An antibody against this RelE/ParE family toxin from Bacillota must recognize a surface where acidic and basic side chains mingle with nonpolar ones across helices, strands and loops. Water already solvates charged groups well, so each one that the antibody covers needs a suitable partner. All structures and binding effects here are a computer model's estimates, plausible but unmeasured.

The target sequence is: MKSKSSKDARIQYNQILFYIDLLAKNGTNLPVNITKHLEEDIWELRPGNNRVFYFYYDESQYVLLHHFRKKSQKTPNREIARAKAERDDYIRQKEAEQ

The starting antibody Fv is: VH: EVQLVQSGAEVKKPGASVKVSCKASGYTFTGYAIYWVRQAPGQGLEWIGEIKPQNGETNFNEKFKSRATLTVDTSTSTAYLELSSLRSEDTAVYYCARGSYRSYWGQGTLVTVSS VL: DIQMTQSPSSLSASVGDRVTITCKASQNIYNDLAWFQQKPGKAPKGLIYSADLLQSGVPSRFSGSGSGTDFTLTISSLQPEDFATYYCQQYYSNEKTFGQGTKVEIK

Residues are numbered sequentially along each chain. Each step alters the incumbent, the best design so far, and is judged against it; only improvements are carried forward.

The first step, light-chain D52→G, is predicted to be strongly affinity-reducing. This CDR-L2 aspartate forms a salt bridge with target R92, and the variant cannot be placed reliably on the toxin. Glycine removes the charge and may also loosen the loop.

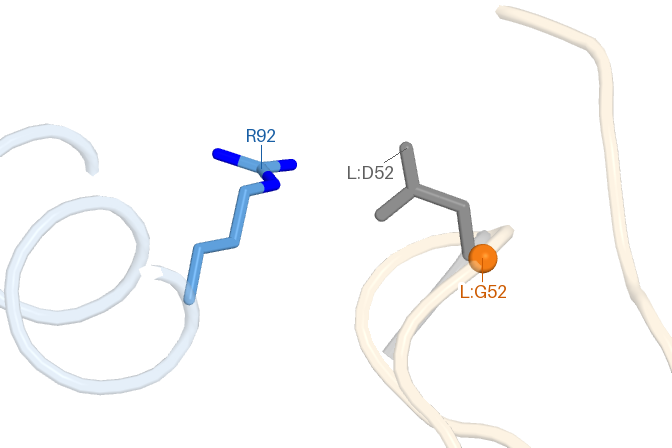
Light-chain D52→G near target R92, with the old side chain in gray, the new residue in orange and the target in blue. Each close-up shows one of several predicted models, with close polar atoms joined by dashes; only those that persist from model to model count as bonds in the text.

Light-chain L54→N makes modelled binding little different. Either residue only grazes target E95 from CDR-L2, so little seems at stake here, although heavy-chain Q54 loses a hydrogen bond to the backbone of target H37.

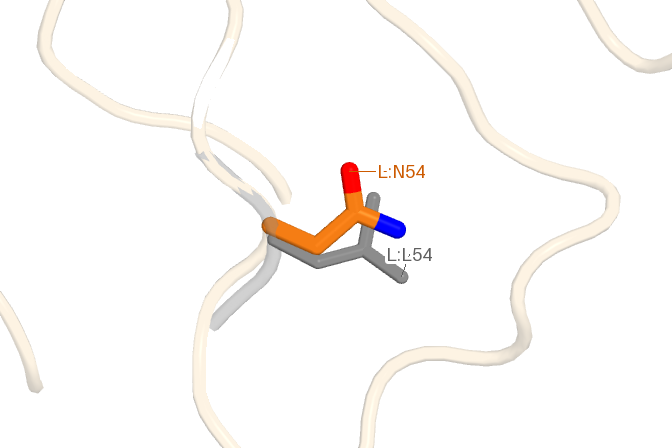
The site of light-chain L54→N.

Incorporating heavy-chain R102→Q is expected to reduce affinity. The CDR-H3 arginine pairs with target D58, and without it the binding geometry is uncertain. Glutamine can donate hydrogen bonds but lacks the charge this carboxylate probably calls for.

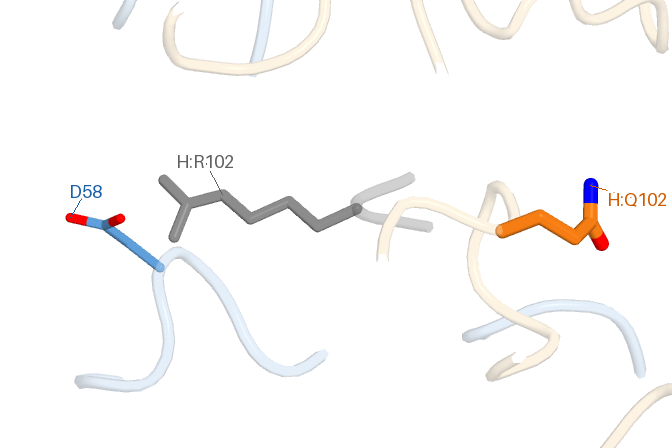
Heavy-chain R102→Q beside target D58.

Heavy-chain A33→N registers as roughly affinity-neutral in the model. Both residues barely reach target H37 from CDR-H1. Elsewhere, the heavy chain gains hydrogen bonds to target H37 and D41 and loses others to target T28, W43 and E59, an apparently even exchange.

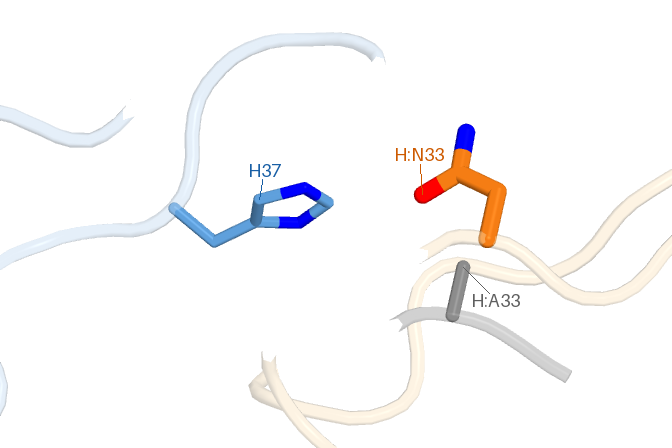
Heavy-chain A33→N beside target H37.

Light-chain S50→N makes predicted binding much weaker. The CDR-L2 serine hydrogen-bonds to target D88, whereas the variant finds no dependable fit. Asparagine is also polar, so its greater size or different geometry is the likelier fault.

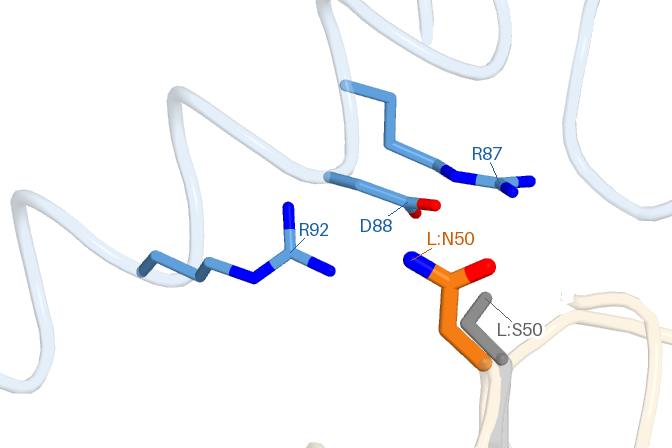
Light-chain S50→N with target R87, D88 and R92.

Incorporating light-chain D32→Y/Y91→F is expected to boost affinity, and this variant becomes the incumbent. In CDR-L1, the aspartate forms a salt bridge with target K84 but lies near the like-charged target E40. Tyrosine packs against that lysine instead, plausibly relieving repulsion. In CDR-L3, phenylalanine preserves the ring contact with target E40. Nearby, light-chain Y49 leaves target I91 and hydrogen-bonds to target E40, while light-chain L53 takes up the isoleucine. Neither change can be credited alone.

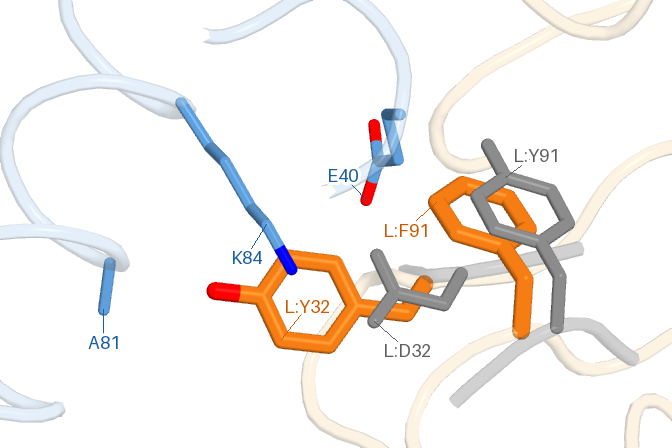
Light-chain D32→Y/Y91→F with target E40, A81 and K84.

Heavy-chain Y101→I is computed to be affinity-reducing. The CDR-H3 tyrosine lies against target Y57 and I91. Isoleucine meets target E40 and R87 instead, and heavy-chain R102 loses its salt bridge to target D58. The ring probably both covers the nonpolar patch and helps position its neighbour.

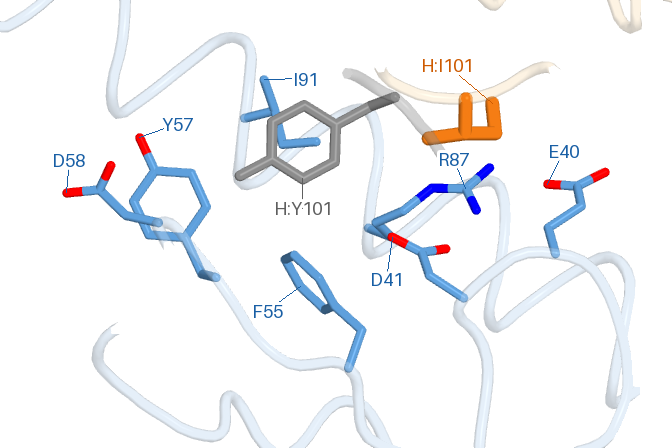
Heavy-chain Y101→I amid target residues including E40, Y57, D58, R87 and I91.

Heavy-chain T28→R makes modelled binding far weaker, leaving no trustworthy arrangement of the complex. The CDR-H1 threonine only brushes the target's T28 and N29, so its contacts do not explain the loss. Arginine may bring unwelcome bulk or charge.

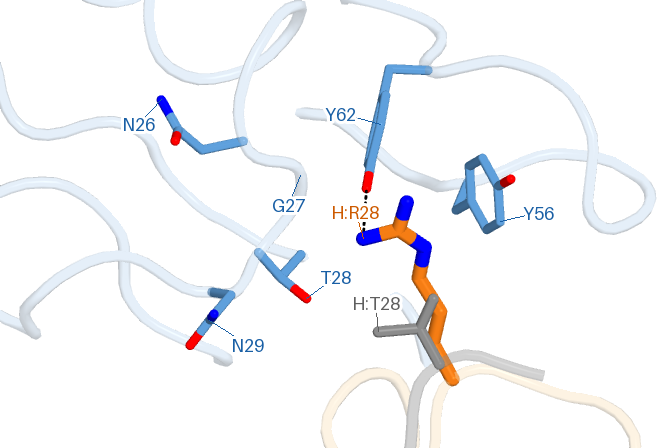
Heavy-chain T28→R near target residues including T28, N29 and Y56.

Incorporating heavy-chain S100→A is predicted to leave affinity about the same. This CDR-H3 position loses its packing with target D41, and the antibody shifts, rearranging the hydrogen bonds of CDR-H1. Heavy-chain Y101 now rests on target E40 and D41, perhaps compensating.

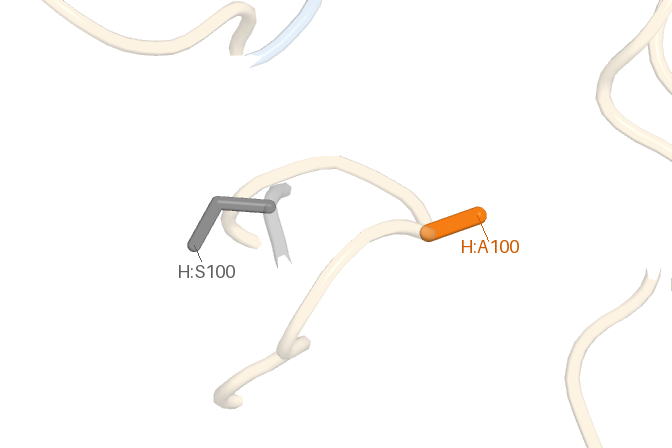
The site of heavy-chain S100→A.

Light-chain L53→E is sharply affinity-reducing in the prediction. The CDR-L2 leucine packs against target I91 and R92, while the variant has no well-defined placement. Although glutamate could in principle pair with the arginine, desolvating a carboxylate against isoleucine is likely to be costly.

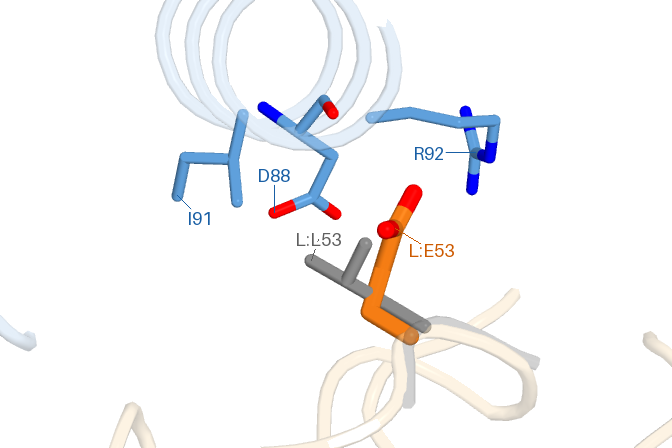
Light-chain L53→E with target D88, I91 and R92.

Heavy-chain E57→T/light-chain Y32→K makes computed binding much weaker. The CDR-H2 glutamate lightly touches target K36, the tyrosine rests on target K84, and the variant's contacts cannot be assigned. Setting lysine against lysine suggests repulsion, but the two changes are not tested separately.

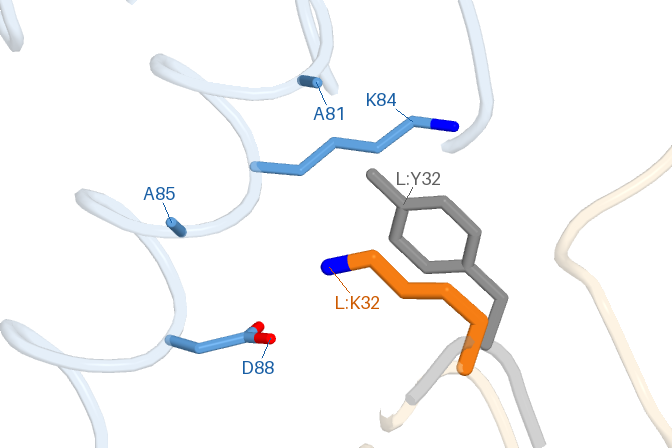
Light-chain Y32→K with target A81, K84, A85 and D88.

Incorporating heavy-chain Y32→F/light-chain L53→P is expected to reduce affinity greatly, and no reliable complex emerges. The CDR-H1 tyrosine packs against target D41 and hydrogen-bonds to target E59, and phenylalanine lacks its hydroxyl. Proline replaces the leucine covering target I91 and R92 and may distort CDR-L2. Either change could be responsible.

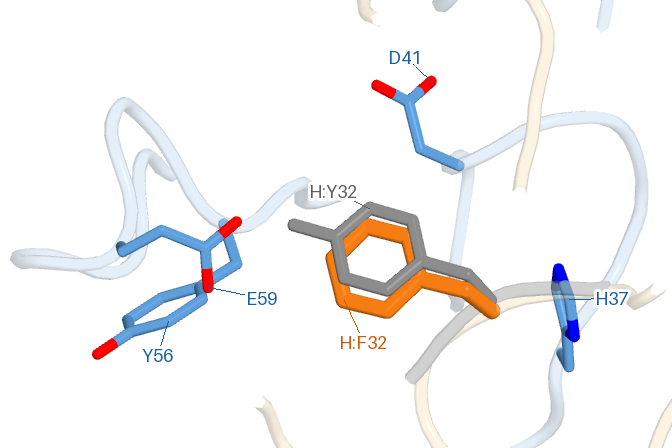
Heavy-chain Y32→F with target H37, D41, Y56 and E59.

Light-chain S50→T is modelled as strongly affinity-reducing. Threonine retains a hydroxyl like the one serine offers target D88, yet the antibody's position becomes uncertain. Together with the asparagine result, this suggests a site too tight for even an added methyl group.

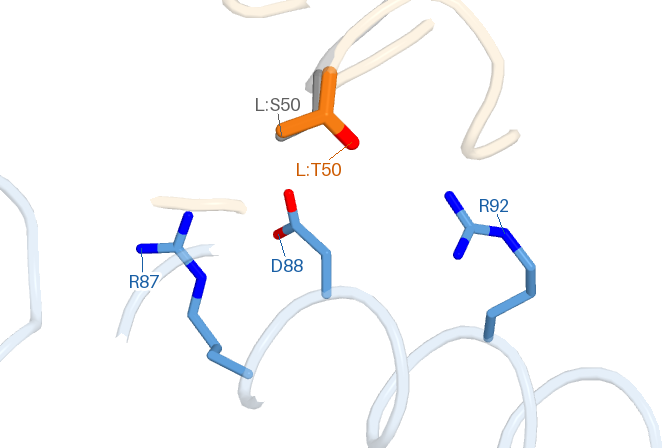
Light-chain S50→T with target R87, D88 and R92.

Heavy-chain Y32→H/Q54→G makes predicted binding far weaker, with no convincing fit. Histidine may not reproduce the tyrosine's contacts with target D41 and E59. Glycine removes a CDR-H2 side chain that hydrogen-bonds to the target backbone at T35 and H37 and leans on target W43. Their separate costs are unknown.

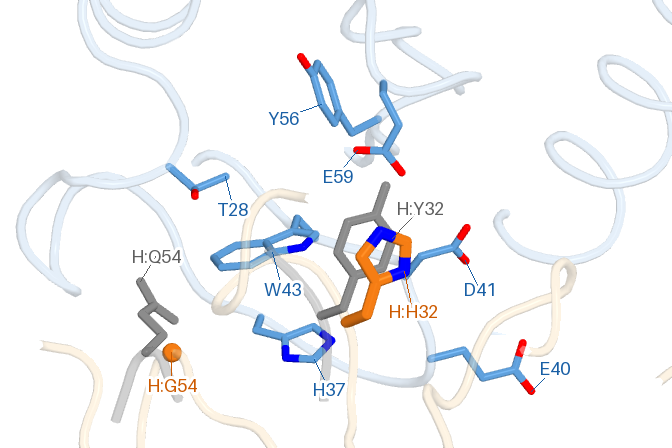
Heavy-chain Y32→H/Q54→G near target residues including H37, D41, W43 and E59.

Incorporating heavy-chain R102→Y is expected to reduce affinity severely. Tyrosine cannot replace the salt bridge to target D58, and the variant's orientation is unresolved. With glutamine also unfavorable, positive charge seems to be what this position supplies.

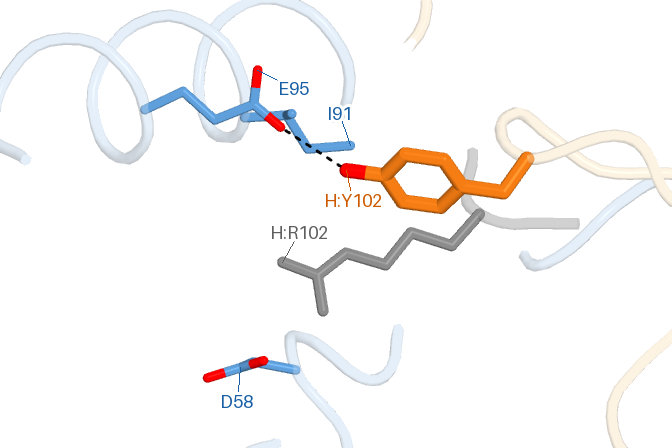
Heavy-chain R102→Y with target D58, I91 and E95.

Heavy-chain A33→P is computed to be affinity-enhancing and joins the incumbent. Where alanine skims target H37, proline packs against both H37 and E40 of the target. Heavy-chain Y32 gains a hydrogen bond to the backbone of target Y56, while heavy-chain T30 loses one to target N29. The ring may fill space and stiffen CDR-H1 in a way asparagine does not.

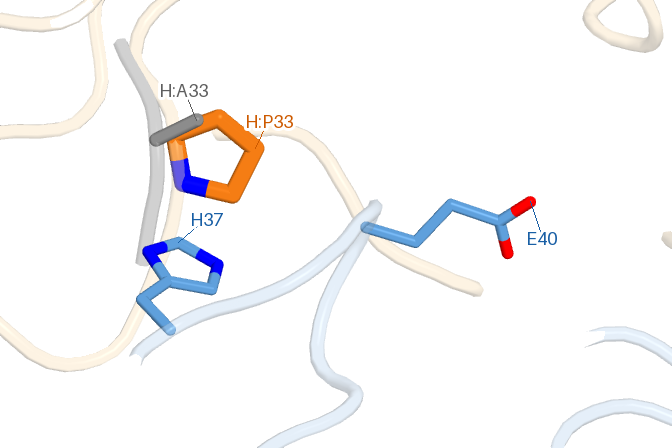
Heavy-chain A33→P with target H37 and E40.

Heavy-chain N55→M makes modelled binding stronger and is kept. The CDR-H2 asparagine has no consistent partner, whereas methionine reaches target V32. Its longer, flexible side chain probably adds hydrophobic contact without sacrificing a polar bond to the target.

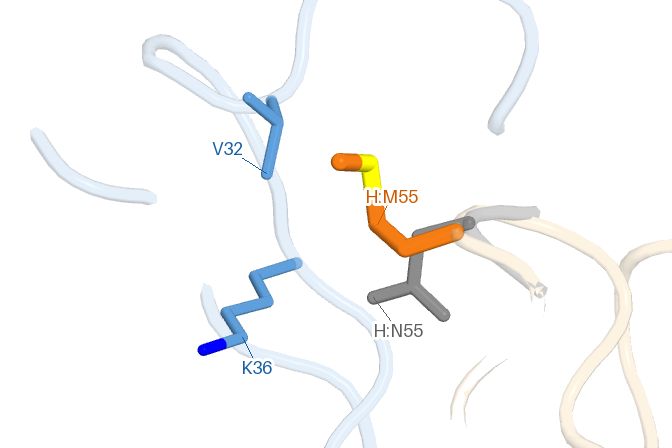
Heavy-chain N55→M with target V32 and K36.

The best design overall combines light-chain D32→Y/Y91→F with heavy-chain A33→P/N55→M. It is predicted to bind far better than the starting antibody, although its interface is modelled with only moderate confidence.

Its sequence is: VH: EVQLVQSGAEVKKPGASVKVSCKASGYTFTGYPIYWVRQAPGQGLEWIGEIKPQMGETNFNEKFKSRATLTVDTSTSTAYLELSSLRSEDTAVYYCARGSYRSYWGQGTLVTVSS VL: DIQMTQSPSSLSASVGDRVTITCKASQNIYNYLAWFQQKPGKAPKGLIYSADLLQSGVPSRFSGSGSGTDFTLTISSLQPEDFATYYCQQFYSNEKTFGQGTKVEIK

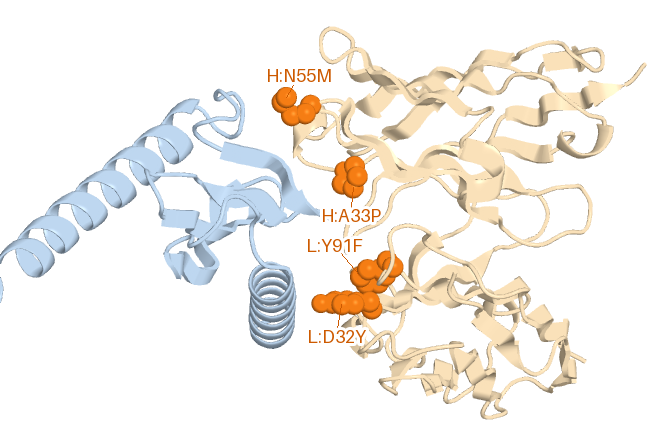
The final complex, with the target in pale blue, the antibody in pale orange and the changed side chains as orange spheres.

For this target, the predictions favor matched charges. In the final model, heavy-chain R102 pairs with target D58 and E95, and light-chain D52 with target R92. Heavy-chain R98 and E57 pair with target E59 and K36 respectively, though neither is tested alone. Hydrogen bonding favors a small serine at light-chain 50 and, on the weaker evidence of paired changes, tyrosine at heavy-chain 32 and glutamine at heavy-chain 54.

Around these polar contacts, the predictions favor close packing: heavy-chain Y101 and light-chain L53 against target I91, proline at heavy-chain 33 against target E40, and methionine at heavy-chain 55 against target V32. Light-chain Y32 and F91, taken together, show that aromatic rings can also suit charged residues, here target K84 and E40. The predictions argue against neutralizing heavy-chain R102 or light-chain D52, enlarging light-chain S50, trading the ring of heavy-chain Y101 for isoleucine, or placing glutamate at light-chain 53 or arginine at heavy-chain 28.